The target is the streptococcal secreted antigen GbpB/SagA, the peptidoglycan hydrolase PcsB: MLLNFKLFSQKDTPWAGDWWGDAASWGANAARDGFRTGTTPEVGAIISWNDGALGHVAYVTAVNEEGQIQVLEANYRGQQWVDNFRDWFNPMDTIGEITYIYNN

The starting binder is an antibody Fv: VH: QVQLVQSGAEVKKPGSSVKVSCKASGGSFNTSAIIWVRQAPGQGLEWMGRIFPIIDIANYAQKFQGRVTITADKSTTTAYMELSSLRSEDTAVYYCARGALDRSSRIAEDWGQGTLVTVSS VL: DIQMTQSPSTLSASVGDRVTITCRASQSISNYLAWYQQKPGKAPKLLIYKASNLQSGVPSRFSGSGSGTEFTLTISSLQPDDFATYYCQQGQDLPLTFGQGTKLEIK

Predicted complex (target, then binder):
């Protein structure tokens, strides 16, 4: 079960989950809708993993100089609430093609 | 030097609601978890719930689900906890507390001064 | 819910004593354990997070250890300012839960 985030500051903007389908598709769909995307982690960005299936998304809350991040996420190992489950981790050590969606 | 200042003590009748405010200063409200904990007189600490203001998502202890609402106003850096259908056993000091997201959203690093809510006939 | 059980419930000690308070979790909480100190009429104060990390501004006579289900808070040489109630708290799972408290009293 995916939790929808209200992650963008635009007034009356629908939740990203309502418009962008499976988590794996969020990067491509955000780019189509005119959001900046990239491969560099940034606080306030949504990270999207495309693992060839449903994928995963999270909200980036911290970045350090070693390339590690902290995130808020749901459905990490079946957990059905939002939390910082991983502390510091390197997103490149996880499965899936990574896209960051930046706040316009 | 994060400071959390809570609204003042309240006396309430059974069946009513209370809304306690928690104004944060001296730190980033958006990079925090805001946690609500209560303590009945002479008793221990009880977690009620938590909000992440940056994404506007709250979690509640099942015991309070349906009676508690936790909200945040980023523009005023103020969190709110509203507890409805009050009973005498809800008499307690209500604390807000802050945890920095980059350390853990599951600890209470800085605490407000507490708000006594007394529920009596 | 994960239940946290502290022992002892009350501890009498003298200034200069080494004291140890234990906290036991009903299931593994890894190292997601915090310790708080509370004085009457005051909010709790964080002492230790992630079982063994000393919070900034907390005297070095406080230390924590443990993992899994058993944890300890140690005060190496008790000072007058240390007479208070101490709570452990698990951060592994929601709801977050506290121990029932240990009141540390002057002997």
């Amino acid at each position: 079960m995916l939790l929808n985030f209200k992650l963008f500051s635009q007034k009356d903007t629908p939740w990203a989950g309502d418009w962008w389908g499976d988590a794996a598709s969020w990067g491509a769909n955000a780019a189509r809708d005119g959001f900046r995307t990239g491969t560099t982690p940034e606080v306030g960005a949504i990270i999207s993993w495309n693992d060839g299936a449903l994928g995963h998304v999270a909200y980036v809350t911290a970045v350090n100089e070693e390339g590690q991040i902290q995130v808020l996420e749901a459905n990490y190992r079946g957990q059905q609430w939002v939390d910082n489950f991983r502390d510091w981790f390197n997103p490149m050590d996880t499965i899936g093609e990574i896209t960051y969606i930046y706040n316009n | 030097q994060v400071q959390l200042v809570q609204s003042g003590a309240e006396v309430k009748k059974p069946g009513s609601s209370v809304k306690v405010s928690c104004k944060a200063s001296g730190g980033s409200f958006n990079t925090s978890a805001i946690i609500w904990v209560r303590q009945a007189p002479g008793q221990g600490l009880e977690w009620m719930g938590r909000i992440f203001p940056i994404i506007d998502i709250a979690n509640y202890a099942q015991k309070f689900q349906g009676r508690v609402t936790i909200t945040a106003d980023k523009s005023t850096t103020t969190a709110y906890m509203e507890l409805s259908s009050l009973r005498s056993e809800d008499t307690a000091v209500y604390y807000c507390a802050r945890g920095a997201l980059d350390r853990s959203s599951r600890i209470a690093e800085d605490w407000g001064q507490g708000t006594l809510v007394t529920v009596s006939s | 819910d994960i239940q946290m059980t502290q022992s002892p419930s009350t501890l009498s000690a003298s200034v200069g004593d080494r004291v140890t308070i234990t906290c036991r979790a009903s299931q593994s909480i890894s190292n997601y354990l915090a310790w708080y100190q509370q004085k009457p009429g005051k909010a709790p104060k964080l002492l230790i997070y992630k079982a063994s990390n000393l919070q900034s501004g907390v005297p070095s006579r406080f230390s924590g250890s443990g993992s899994g289900t058993e944890f300890t808070l140690t005060i190496s040489s008790l000072q007058p300012d240390d007479f208070a109630t101490y709570y452990c708290q698990q951060g592994q799972d929601l709801p977050l839960t506290f121990g029932q408290g240990t009141k540390l009293e002057i002997k």

The site has a largely hydrophobic patch, including target L7, Y59 and L72, beside a loop stretch running from W81 to D87. CDR-H2 covers the patch and target V82 with VH F52, I54, I55 and I57, while VH L101 in CDR-H3 rests on target T61 and L72. Along the loop, VH R50 and R106 form salt bridges with target D83, VL K50 pairs with D87, and VL L94 lies against W81.

Binder residues are marked VH or VL and numbered sequentially along each chain. All structures and binding outcomes here come from a prediction model, with nothing measured at the bench. Each mutant is made from and compared with the template, meaning the best design so far.

## Mutant 1

With VH I55V and VL D93N, the Fv ranks about the same, so the template stays. Valine, one carbon shorter, keeps target Y59 and L72 but no longer reaches F5 or L7. VL D93 only grazes target Q79 and W81, and asparagine makes no lasting contact. These peripheral contacts seem to count for little here.

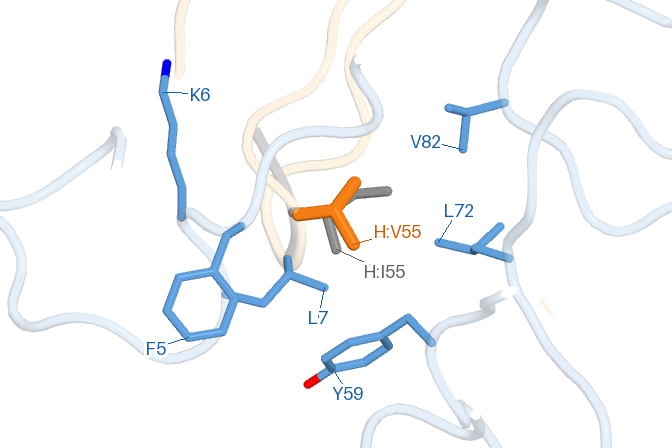
VH I55V, with the old side chain in gray, the new one in orange, and target residues including F5, L7, Y59 and L72 in blue. Dashes in these pictures mark polar contacts in a single prediction; only those that persist from model to model count as bonds in the text.

## Mutant 2

VH I55F with VH D102H is predicted to bind worse. The phenylalanine keeps target L7, Y59 and L72 and trades F5 for Q10, while the histidine preserves the backbone hydrogen bond to target Q70. Elsewhere, VH R106 stops packing against target D83. The ring may be too bulky for its place, but either change could be responsible.

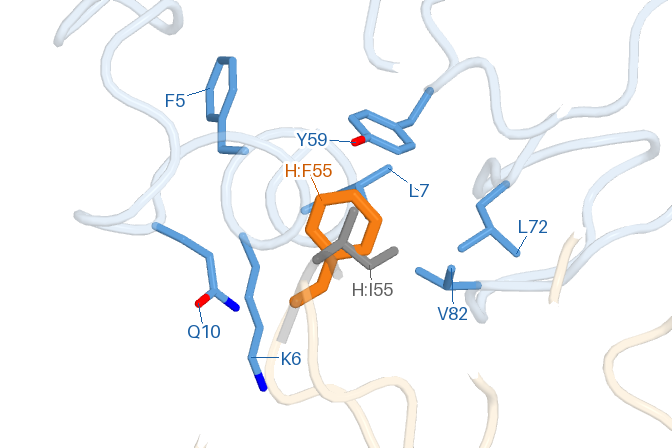
VH I55F near target F5, L7, Q10, Y59 and L72.

## Mutant 3

Combining VH L101S and VL L94A gives a poorer predicted binder. Serine loses the leucine's contacts with target T61 and L72 and its backbone hydrogen bond to N84, and alanine hardly reaches target W81. The Fv shifts, with VH R106 giving up its salt bridge to target D83 and bonding to the F85 backbone. Shrinking two hydrophobic side chains probably removes support that holds the Fv in place.

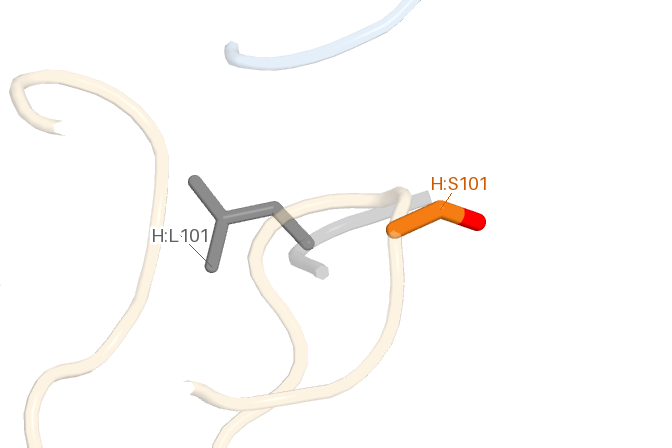
VH L101S, with the old binder laid onto the new pose and no target residue close enough to draw.

## Mutant 4

VH N59G plus VH L101I ranks better and becomes the template. Isoleucine makes the same contacts as leucine, with target T61, L72 and N84. VH N59 brushes target W81 and V82, and glycine brushes only W81. The gains appear nearby, where VH W47 now meets target W81 and VL L94 reaches D83. Removing the asparagine side chain may let the target loop settle closer, though neither change is tested alone.

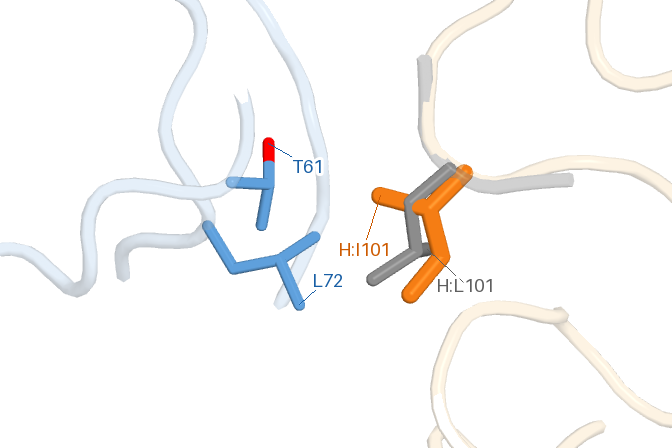
VH L101I beside target T61 and L72.

## Mutant 5

The pair VH P53G and VH I55T is far less likely to bind, by the model, which cannot place the Fv reliably. In the template, VH I55 covers target L7, Y59 and L72, while VH P53 has no stable contact. Threonine brings a hydroxyl to a hydrophobic patch, and glycine in place of proline may loosen CDR-H2. Either could contribute.

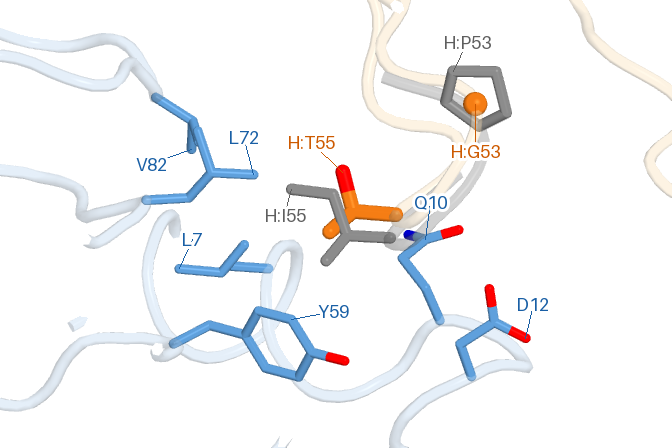
VH I55T and P53G, with target L7, Y59, L72 and V82.

## Mutant 6

VH F52I together with VH D56Q ranks worse. The phenylalanine spans target L72, V82 and D83, whereas isoleucine holds only L72, although VH I55 picks up V82. Neither residue at VH 56 engages the target consistently, so losing the broad aromatic face is the likelier cause.

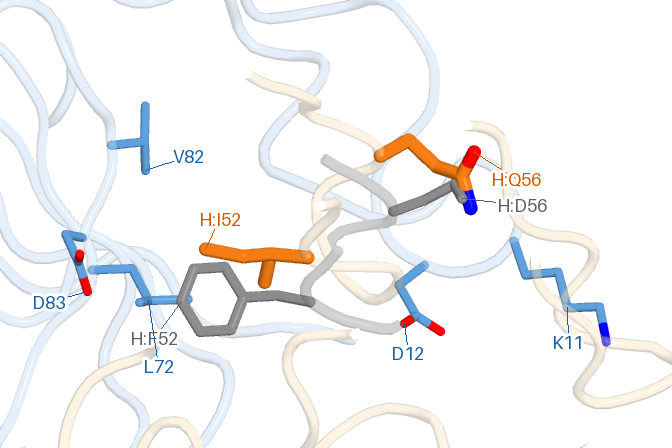
VH F52I and D56Q, with target K11, D12, L72, V82 and D83.

## Mutant 7

A mutant carrying VH F52Y, VH D102V, VL K50R and VL P95V is predicted to bind far worse. No trustworthy pose emerges, so only the old contacts can be read. The changes affect the ring on target L72, V82 and D83, the backbone bond to Q70, the salt bridge to D87, and a proline at the edge of W81. Their effects cannot be separated.

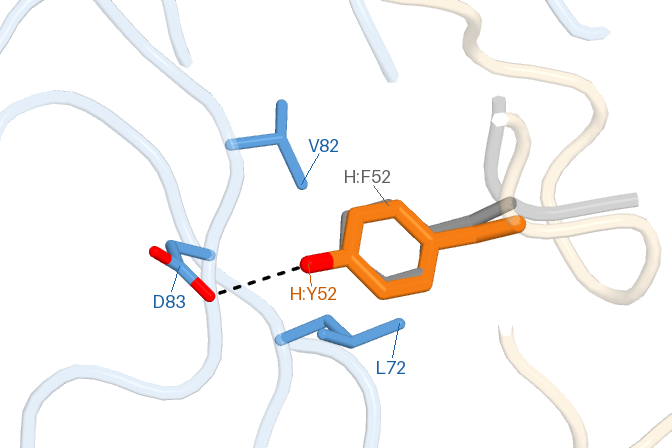
VH F52Y beside target L72, V82 and D83.

## Mutant 8

VH S28T, VH I107A, VL L94M and VL L96A make a better predicted binder, and all four pass into the template. Only VL 94 is in steady contact, and methionine there keeps target W81 while letting go of D83. VL D93 now also leans on W81, while VH W47 leaves it and VH I57 loses a contact with target L7. CDR-L3 may fit around the tryptophan better, but the contacts do not single out a cause.

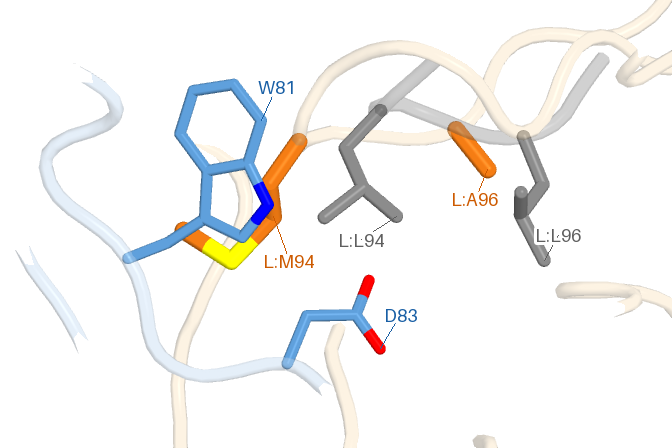
VL L94M and L96A, with target W81 and D83.

## Mutant 9

With VH I101F, VL G91A, VL Q92E and VL M94L, the design ranks far worse. Phenylalanine keeps target T61 and the backbone bond to N84, and adds L72, which isoleucine no longer reaches in this template. Leucine still sits on target W81, VL 91 stays out of contact, and glutamate loses faint contacts with target Q79 and W81. These small differences do not explain so large a drop.

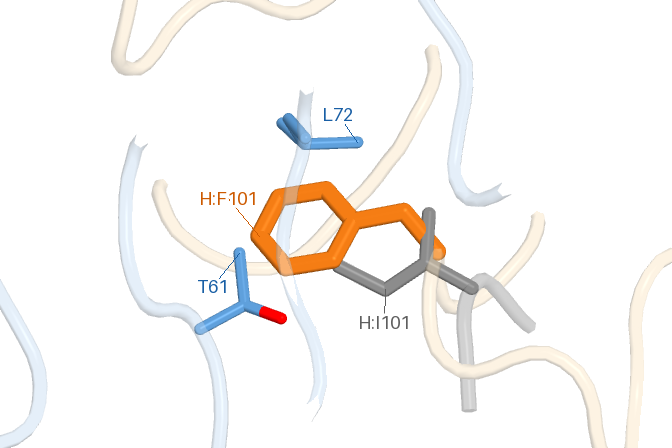
VH I101F beside target T61 and L72.

## Mutant 10

VH D56G with VH I101F is a far poorer predicted binder. The ring again lies on target T61 and L72, but neighbouring VH D102 loses its backbone bond to target Q70. The glycine merely skims target Q10. Two large drops sharing VH I101F suggest that a ring fits badly here, though other changes accompany it both times.

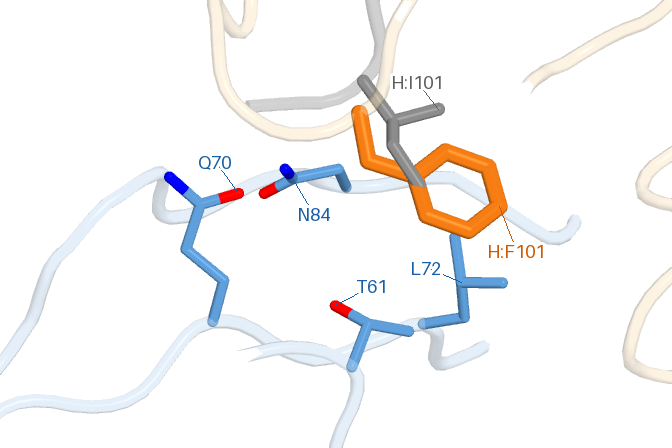
VH I101F among target T61, Q70, L72 and N84.

## Mutant 11

VH D56P and VH I101V together are predicted to bind far worse. Proline gains a contact with target Q10, but valine loses T61 and keeps only a glancing contact with N84 in place of the hydrogen bond. Valine may be too short to seat CDR-H3, and proline could also distort CDR-H2.

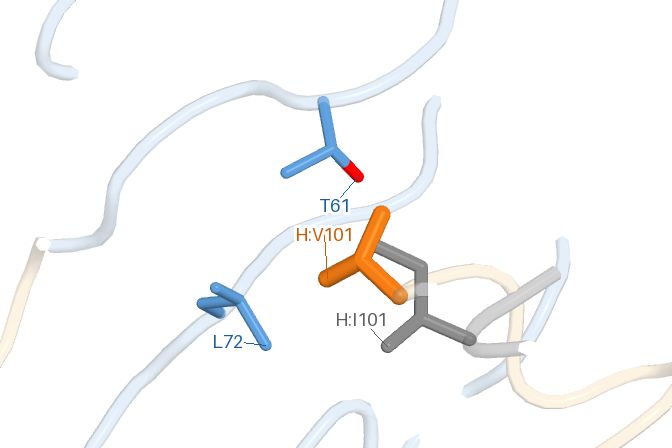
VH I101V beside target T61 and L72.

## Mutant 12

VH A108L plus VH E109I is more likely to bind, by the model, and becomes the template. Neither position has a steady target contact before or after. Elsewhere in CDR-H3, VH R103 gains a hydrogen bond to the target N84 backbone, and VH D102 loses its bond to Q70. The effect looks indirect, perhaps a reshaping of the loop from its base.

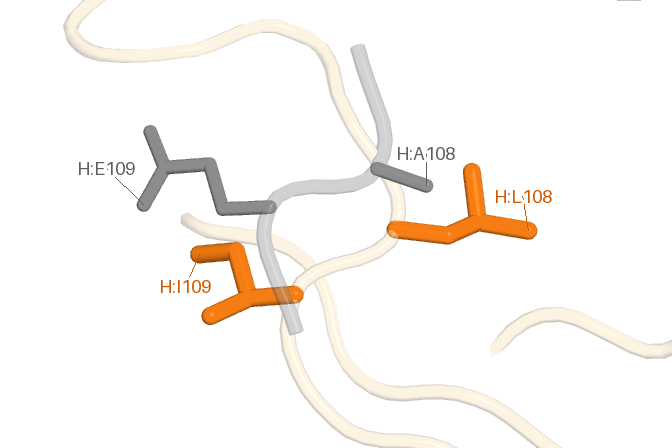
VH A108L and E109I, with no target residue near enough to show.

## Mutant 13

The combination of VH I57V and VH D102Q ranks worse. Valine keeps target V82 and adds L7. Where aspartate only skirts target Q70 and N84, glutamine bonds to the T61 backbone and lies against A62 and Q70. The Fv shifts and gains other contacts, including a salt bridge from VL K50 to target D87, but VH R103 loses its hold on N84 and D87. The new contacts apparently do not make up for that rearrangement.

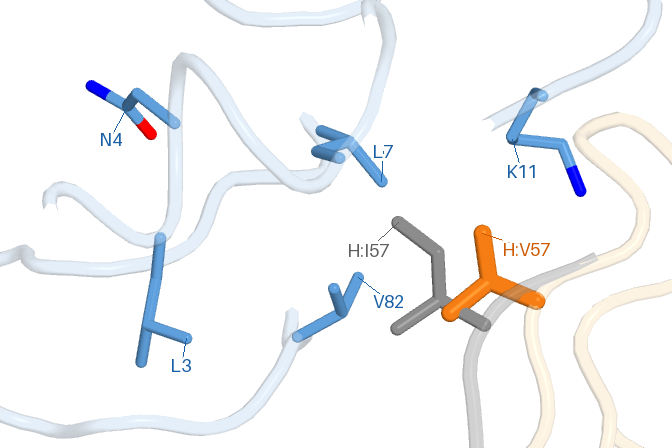
VH I57V, with target residues including L7 and V82.

## Mutant 14

VH I54L, I55F, I57N and D102I leave the Fv far less likely to bind, by the model, and without a dependable pose. The template's three CDR-H2 isoleucines cover target L7, Y59, L72 and V82, while VH D102 makes only light contact. Reshaping that hydrophobic surface and making part of it polar plausibly spoils the fit.

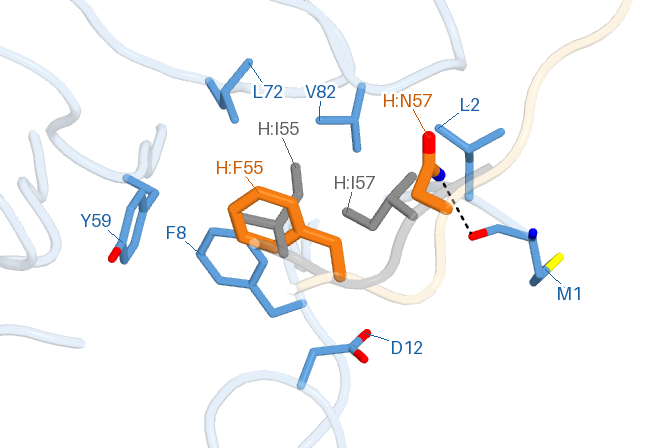
VH I55F and I57N, with target residues including Y59, L72 and V82.

## Mutant 15

VH F52I with VH I54K ranks far worse. Isoleucine retains just a trace of the ring's contacts, at target V82. Lysine still lies on target Y59, but brings a charge to the hydrophobic patch. The pose moves, taking VH I101 off target T61 and VH R103 off N84, despite new bonds from VH D102 and S104. Both mutants with VH F52I fall behind, which supports a role for the ring.

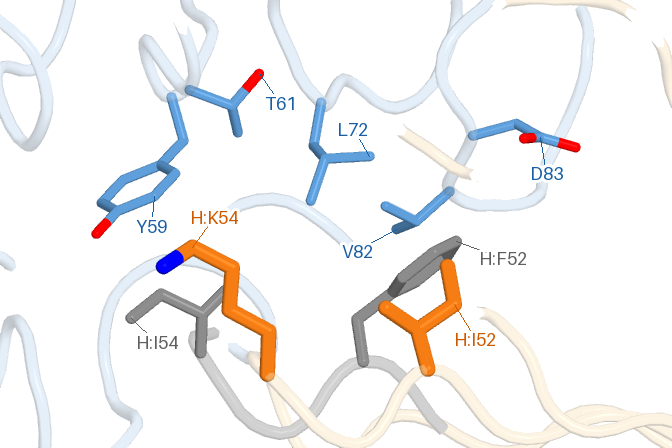
VH F52I and I54K, with target Y59, T61, L72, V82 and D83.

## Mutant 16

VH R103S with VL M94L is a poorer predicted binder. Arginine bonds to the target N84 backbone and lies along N84 and D87, whereas serine scarcely reaches N84. Leucine keeps target W81 and adds D83, and in the shifted pose VH W47 meets W81 as VL D93 leaves it. Losing the arginine's reach is a reasonable explanation, though the VL change may contribute.

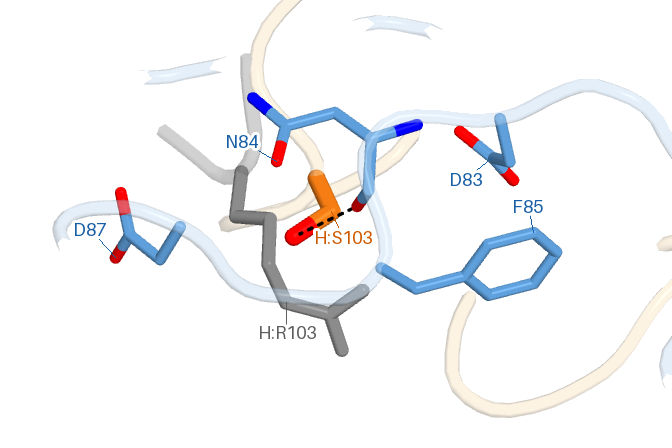
VH R103S near target D83, N84, F85 and D87.

## What the predictions favor

The best design is mutant 12, which has a confidently modelled interface and is predicted to bind far better than the start. It carries VH S28T, N59G, L101I, I107A, A108L and E109I, with VL L94M and L96A.

Its sequence is: VH: QVQLVQSGAEVKKPGSSVKVSCKASGGTFNTSAIIWVRQAPGQGLEWMGRIFPIIDIAGYAQKFQGRVTITADKSTTTAYMELSSLRSEDTAVYYCARGAIDRSSRALIDWGQGTLVTVSS VL: DIQMTQSPSTLSASVGDRVTITCRASQSISNYLAWYQQKPGKAPKLLIYKASNLQSGVPSRFSGSGSGTEFTLTISSLQPDDFATYYCQQGQDMPATFGQGTKLEIK

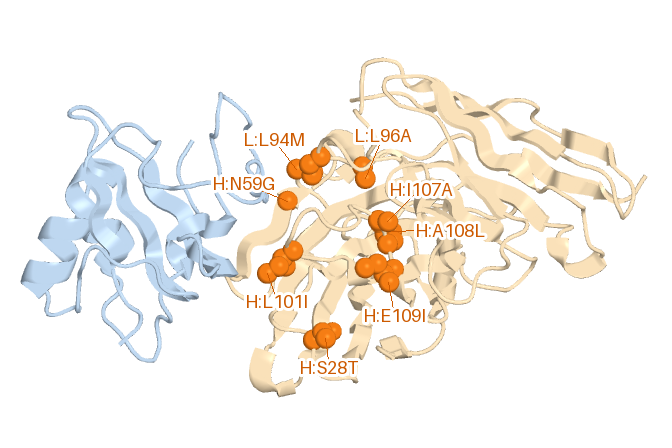
The whole final complex, with the target in pale blue, the binder in pale orange, and side chains that differ from the start as orange spheres.

Every mutant combines changes, so preferences at single positions are inferences. Over target L7, Y59, L72 and V82, the predictions favor a hydrophobic CDR-H2, with phenylalanine at VH 52 and isoleucines at VH 54, 55 and 57. Valine appears tolerated at VH 55. Against target T61, they favor a mid-sized aliphatic residue at VH 101, isoleucine or leucine, with its backbone bonded to N84.

Along the target loop, they favor arginines: VH R50 and R106 pair with D83, and VH R103 reaches N84 and D87. Target W81 is covered by a sizeable hydrophobic side chain, VL M94, helped by VL D93. Positions with little or no contact are worth exploring, since every predicted gain includes some.

The changes to avoid, by these predictions, are polar or charged replacements on the CDR-H2 contact face, a ring at VH 55, losing the ring at VH 52, a small or aromatic residue at VH 101, and anything that pulls VH R103 off the target loop.